# Mutating a minibinder against a TetR/AcrR family regulator

An arginine set among acidic side chains is the most distinctive residue of this site, which also takes in two loops with exposed nonpolar groups. The target is a TetR/AcrR family transcriptional regulator C-terminal domain-containing protein from Glutamicibacter, and the binder is a 67-residue minibinder that meets it with two helices.

Target sequence: MARPSSPLITREAIAEAAIGLIDRAGDFSMPKLAGALGVRQSSLYNHVNGREGVIELVRTRCIEDLVVPNYRELPWREALRALIQAYWRSLAAHPNLVPLLIRQTVSSEVVIDYYARIIEVLLRAGLGEERAVHMLSVIDDFVLGAALDVGSPEVAWSINAERYPRFARALQLMPNREARASDAFGFGLDLILDGLARHLPAPSERTH

Starting binder: QSPAFLAGVYRVFDEKYQKAKEELAELEEMKKNGGGFSPQEKKALQFDINAVKSRMKRLRENYAPYL

The predicted pose of the binder on its target:
Amino acid sequence: MARPSSPLITREAIAEAAIGLIDRAGDFSMPKLAGALGVRQSSLYNHVNGREGVIELVRTRCIEDLVVPNYRELPWREALRALIQAYWRSLAAHPNLVPLLIRQTVSSEVVIDYYARIIEVLLRAGLGEERAVHMLSVIDDFVLGAALDVGSPEVAWSINAERYPRFARALQLMPNREARASDAFGFGLDLILDGLARHLPAPSERTH
Amino acid sequence: QSPAFLAGVYRVFDEKYQKAKEELAELEEMKKNGGGFSPQEKKALQFDINAVKSRMKRLRENYAPYL
Repeated sequence: MARPSSPLITREAIAEAAIGLIDRAGDFSMPKLAGALGVRQSSLYNHVNGREGVIELVRTRCIEDLVVPNYRELPWREALRALIQAYWRSLAAHPNLVPLLIRQTVSSEVVIDYYARIIEVLLRAGLGEERAVHMLSVIDDFVLGAALDVGSPEVAWSINAERYPRFARALQLMPNREARASDAFGFGLDLILDGLARHLPAPSERTH
Repeated sequence: QSPAFLAGVYRVFDEKYQKAKEELAELEEMKKNGGGFSPQEKKALQFDINAVKSRMKRLRENYAPYL
């Protein structure tokens, strides 16, 4: 009987197991990850350089299957919307990932390429390189915060309605937690794109 | 969304999905032919299979609004 020529545990399986632990407990450890997979810790270290390597695999897994083909063929506003929405949706499915992701330098080539696509669109829209990096930072902070919001408490603000009657009435208009997060993300994205459009030079002044 | 954009979305989905199907078929064939694998090896192979199935599910979910 022939033995397999490839590793028995893949980086993809490690990432899935880590996400499962993070979804349930908000974190993972290398021992718990090995236990979840039914392998020794040494088997994990053959694939990754510890916890930080696992976090980069998780980052890759979140990005590698996103649907934004032909973004170069879209007007810049539609291209940015598609790229940013896809990114948010990937993280919104796993809000407990966000605190772990924000504390680590991005080094996954797949993830860096995704950010590079956003930069490319920002430059095409007419921003200079410095402003494109500023805007990328704004977008990233917004997406991370909006994705984290998906996991927020069902009641976001506990207020005294007698003291703040208009605030209380406004809160009663809010949908359930999931719809609240999605609506806020959509509104915020519209504001960002509108603000960017006003910050751009007039169309006749652009080189592209 | 324009017809050209939607055709591009479908093409990317089809390419990624067919690749995942091929990977799954290879792992399932390995499982079928793996009577000599240890219990640990069989468990690890099943995790790999499940990971590919999870990716196929995500592809369907990510592309569903366009298909």

All structures and effects here come from computing and comparing predicted complexes, and none is measured. Each round makes one mutation in the reference, meaning the best binder so far.

Round 1. Following K to V at position 16, the target is predicted to be bound less well than by the reference. In the binder's first helix, K16 hydrogen-bonds to the backbone of target E64. Valine has neither the reach nor a side-chain donor, which may be why the variant cannot be placed with confidence. K16 stays.

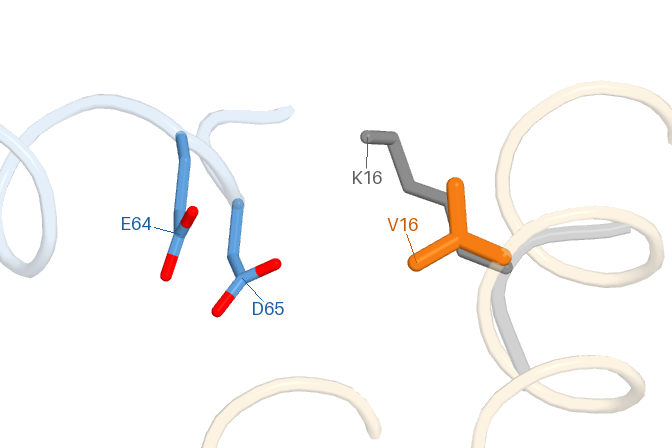
K to V at position 16 is overlaid on the reference pose, with the old side chain gray, the new one orange, and target E64 and D65 blue. Each close-up shows one of several predicted models, with close polar atoms joined by dashes; the text goes by what most predictions agree on, which may be fewer bonds.

Round 2. For A to L at position 51, the direction of predicted binding is downward. A51, in the binder's second helix, rests against target E12 and A13, while the leucine variant finds no reliable placement. There is probably too little room for a larger side chain, and alanine is kept.

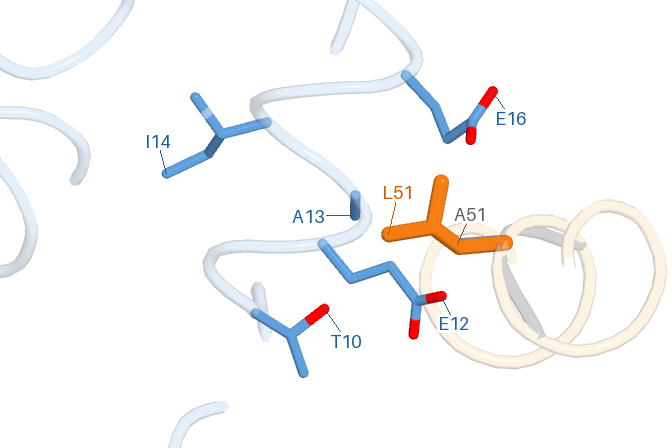
A to L at position 51 is overlaid near target T10, E12, A13 and E16.

Round 3. In summary, R to A at position 55 is a predicted setback. Second-helix R55 lies against target E12 and D65 and forms a salt bridge with E12. Alanine leaves the binding mode uncertain, plausibly because it removes both charge and reach beside these acids. R55 remains.

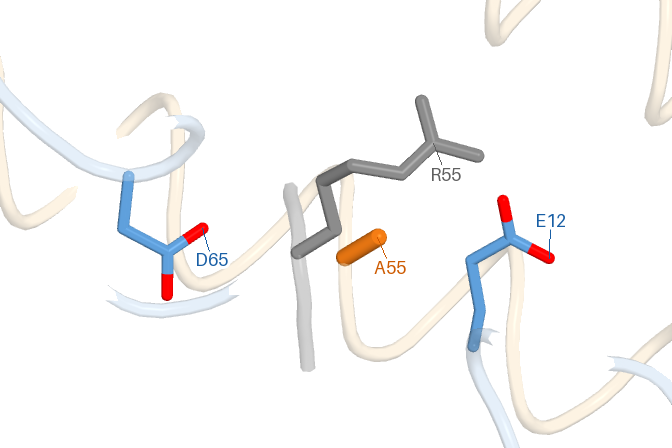
R to A at position 55 is shown with target E12 and D65.

Round 4. With Y to W at position 63, computed binding comes out weaker than for the reference. Y63, late in the binder's second helix, contacts target V67. The variant has no dependable pose and is dropped. Tryptophan is also aromatic, but its double ring may not fit the same space.

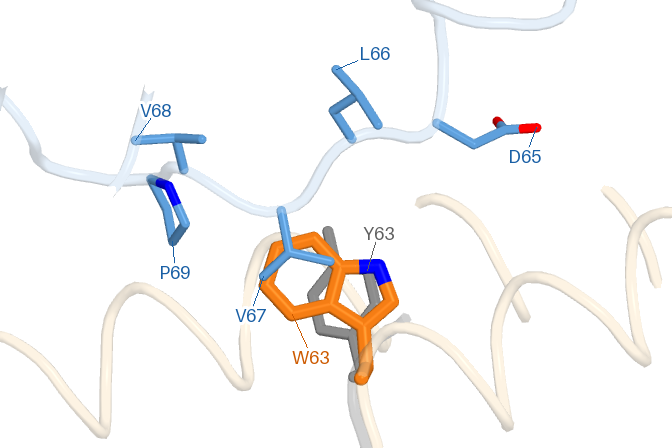
Y to W at position 63 is overlaid beside target D65 through P69.

Round 5. For binding to the target, R to F at position 58 is predicted to be detrimental. Second-helix R58 forms salt bridges with target E16 and D65 while lying against R61, the target's arginine among the acids. Phenylalanine removes that like-charge pairing, yet yields no convincing complex. Losing the bridges probably outweighs any relief, and R58 is retained.

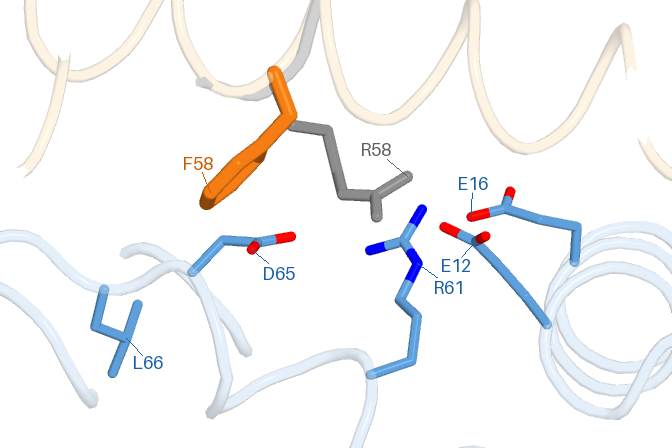
R to F at position 58 is overlaid near target E16, R61 and D65.

Round 6. For the binder carrying R to N at position 55, modelled association is disfavored relative to the reference. The variant's placement is unresolved, and it is set aside. Asparagine is polar but short and neutral, so, like alanine, it presumably cannot replace the salt bridge to target E12.

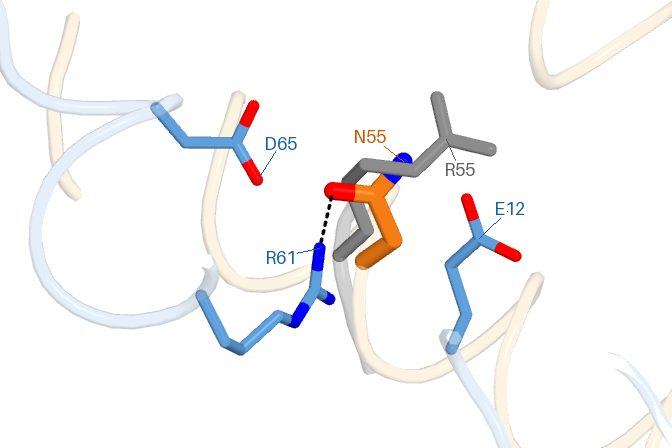
R to N at position 55 is shown with target E12, R61 and D65.

Round 7. Following V to F at position 12, the binder is expected to hold the target less well than the reference does. First-helix V12 touches target P69. A phenyl ring may crowd this loop, although the variant is too uncertainly positioned to show a clash. The reference is unchanged.

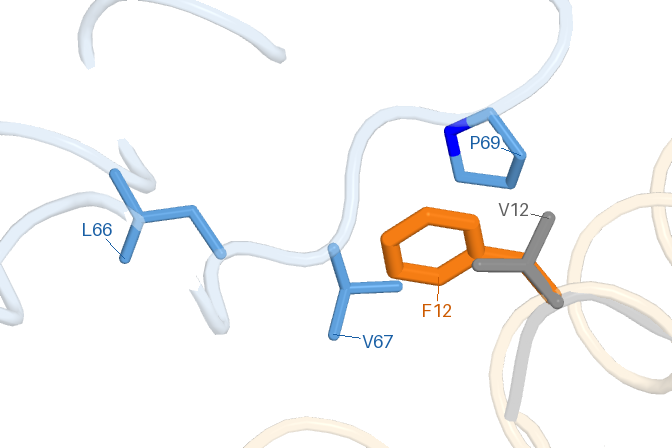
V to F at position 12 is overlaid near target L66, V67 and P69.

Round 8. With D to F at position 48, predicted binding moves downward. Second-helix D48 sits against target I9 and T10, hydrogen-bonding to both the backbone and the side chain of T10. Phenylalanine can make neither bond, a likely reason that no clear pose emerges. D48 stays.

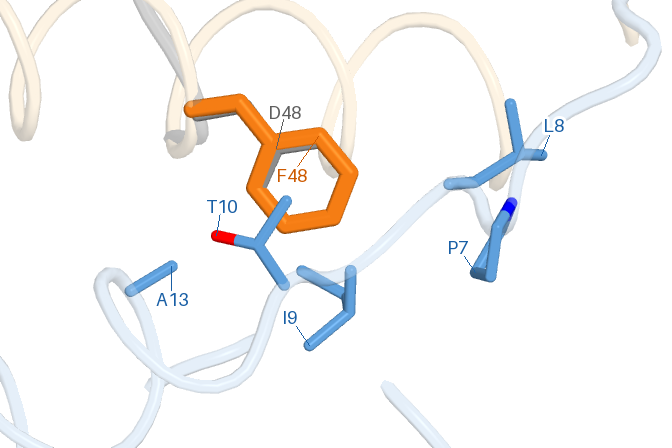
D to F at position 48 is overlaid beside target P7 through T10 and A13.

Round 9. The summary for Y to V at position 66 is a computed setback. Y66, near the end of the binder's second helix, leans on target V67. The shorter valine may not span that gap, but the variant gives no trustworthy contacts to check. Tyrosine is kept.

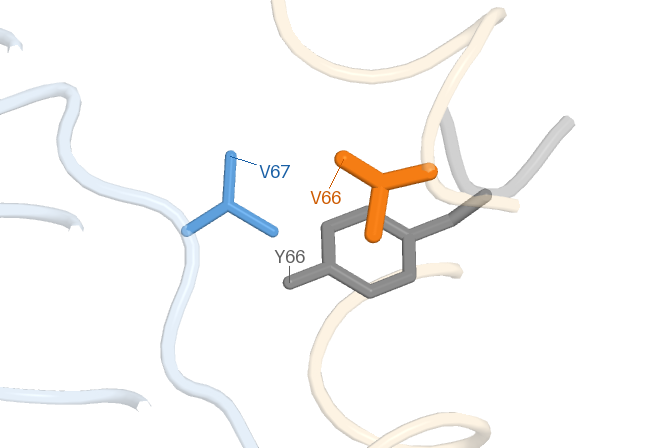
Y to V at position 66 is overlaid near target V67.

Round 10. With Y to K at position 63, predicted binding comes out weaker than for the reference. A flexible, charged chain replaces the ring against target V67, and the complex becomes poorly defined. Together with the tryptophan result, this suggests that both size and ring packing matter here. Binder Y63 remains.

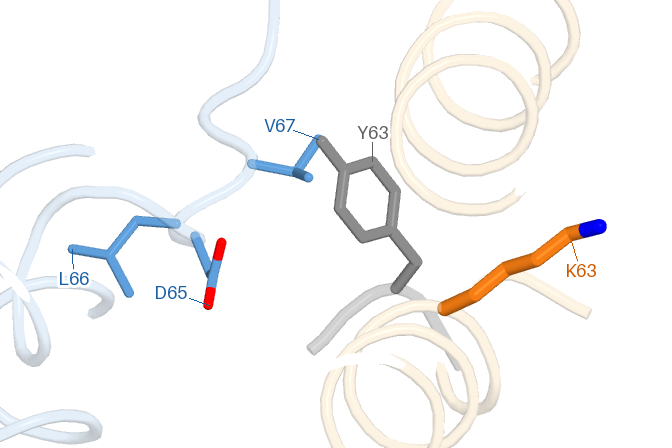
Y to K at position 63 is shown with target D65, L66 and V67.

Round 11. For modelled binding, R to K at position 58 is detrimental. The charge is preserved, yet the variant cannot be reliably positioned and is discarded. Arginine's broad, flat guanidinium group may engage target E16 and D65 together in a way that lysine's single amine cannot.

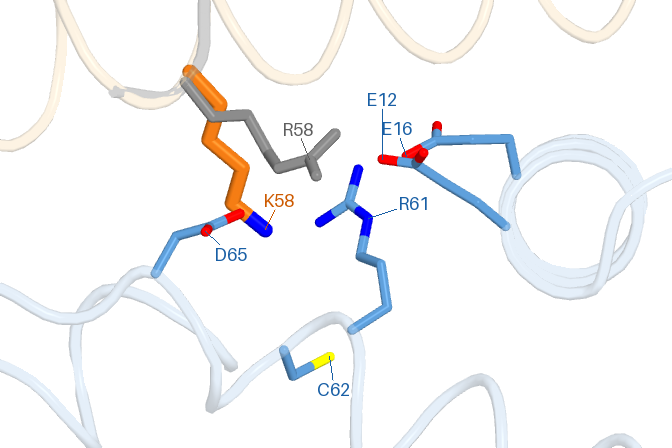
R to K at position 58 is overlaid near target E16, R61 and D65.

Round 12. For the binder carrying Y to D at position 66, predicted association is disfavored relative to the reference. No firm arrangement replaces the one with tyrosine against target V67. Aspartate, like valine, is short, and its charge probably suits a nonpolar neighbour poorly. The mutation is not kept.

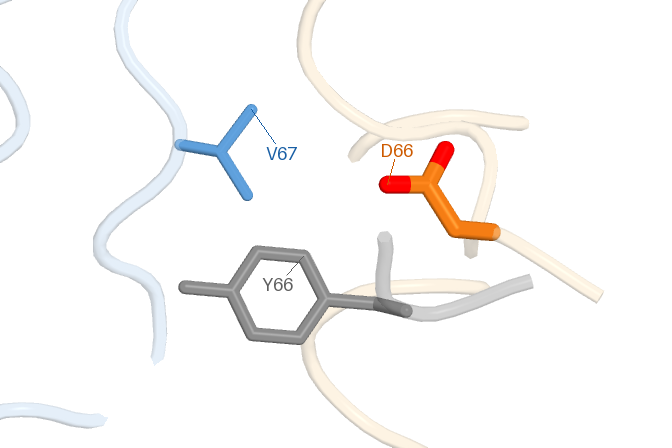
Y to D at position 66 is overlaid near target V67.

Round 13. Following V to N at position 12, the target is predicted to be bound better than by the reference. Valine touches target P69, whereas asparagine makes no consistent target contact at this stage, so the contacts do not explain the gain. The N12 binder becomes the reference.

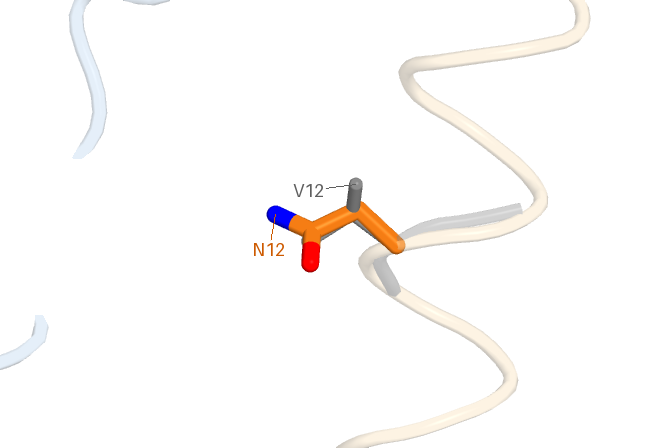
V to N at position 12 is shown as an overlay, with no target residue near enough to draw.

Round 14. For F to M at position 5, the direction of predicted binding is sharply upward. In the current reference, first-helix F5 contacts target P69 and N70, whereas methionine contacts P69 and L74. Elsewhere, binder F13 gains packing against target V67, binder R55 regains it against target D65, and the backbone of binder G36 hydrogen-bonds to target R3. Binder Y66 loses touch with target V67. A flexible nonpolar chain may fit this loop better than a rigid ring and let the helices settle differently. M5 is carried forward with N12.

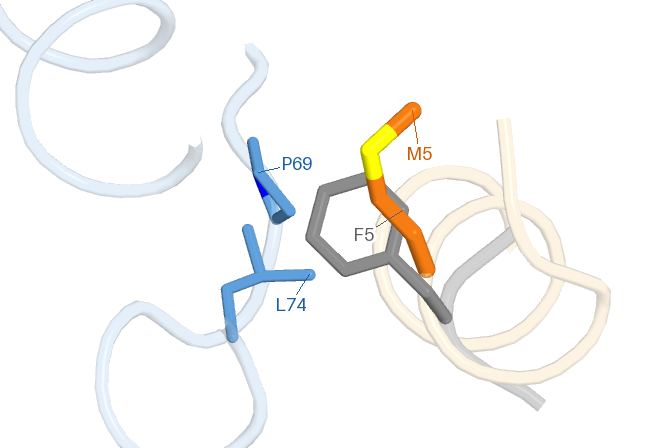
F to M at position 5 is shown as an overlay with target P69 and L74.

Round 15. In summary, R to K at position 55 is a neutral change in predicted binding. Lysine keeps the salt bridge to target E12 and the packing against target D65, although packing against E12 and the bond from binder G36 to target R3 disappear. Alanine and asparagine both fare worse on the earlier reference, so a long, positive side chain seems to be what counts. The reference keeps R55.

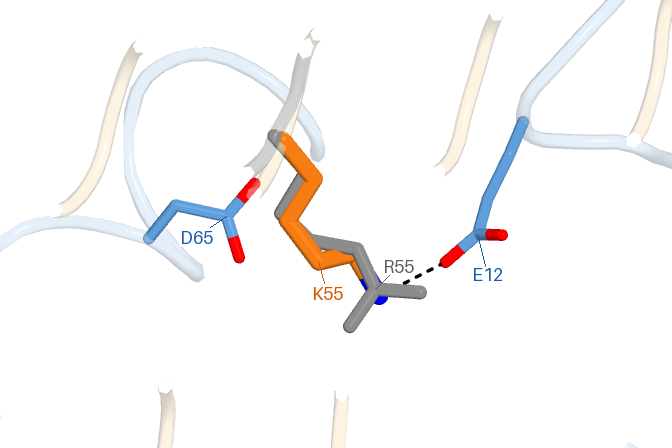
R to K at position 55 is shown with target E12 and D65.

Round 16. With K to R at position 43, predicted binding comes out stronger than for the reference. Second-helix K43 rests on target G38, while arginine only grazes target L37 and G38. Binder M5 gains contact with target A82, and binder G36 loses its bond to target R3. The local contacts do not account for the improvement, which may reflect a small shift of the whole binder. R43 is adopted.

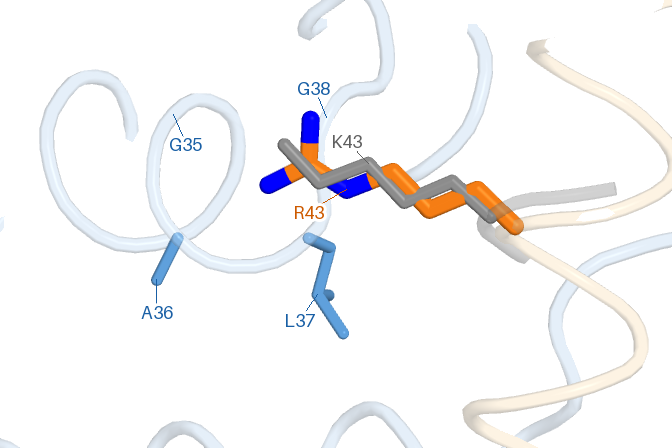
K to R at position 43 is shown with target G35 through G38.

The best design overall combines V to N at position 12, F to M at position 5 and K to R at position 43. It is predicted to bind far better than the starting binder, and its interface is modelled with confidence.

Final binder: QSPAMLAGVYRNFDEKYQKAKEELAELEEMKKNGGGFSPQEKRALQFDINAVKSRMKRLRENYAPYL

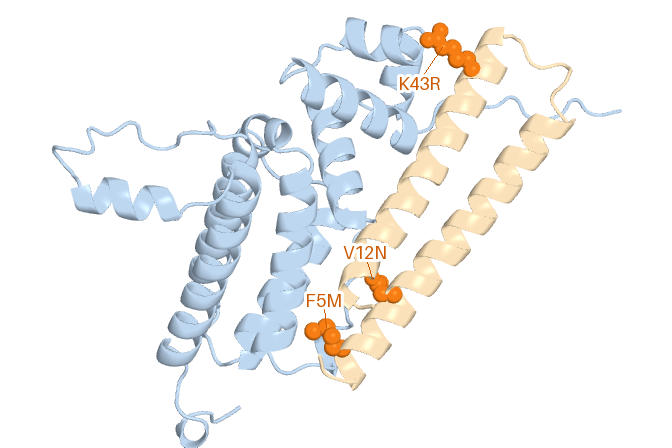
The final complex has the target in pale blue and the binder in pale orange, with side chains that differ from the start as orange spheres.

Along the binder's first helix, the predictions favor a flexible nonpolar side chain at position 5, where methionine brings the largest gain and finally lies against target P69, L74, E78 and A82. Position 12 does best with the small, polar asparagine, which in the final model hydrogen-bonds to the backbone of target V68. Position 16 appears to need a long donor such as lysine to reach the backbone of target E64 and L66.

Along the second helix, they favor aspartate at 48 to bond with target T10, a small residue at 51, and tyrosine at 63 against target V67. The acidic patch calls for positive charge: arginine or lysine at 55 for target E12, and arginine in particular at 58 for target E16 and D65. Arginine at 43 and tyrosine at 66 are also preferred, although neither has a firm contact in the final model and position 66 is tested only on the starting binder.

The predictions argue against adding bulk at binder positions 12, 48, 51 and 63, shortening 16 or 66, neutralizing 55 or 58, and placing a charge where a tyrosine meets target V67.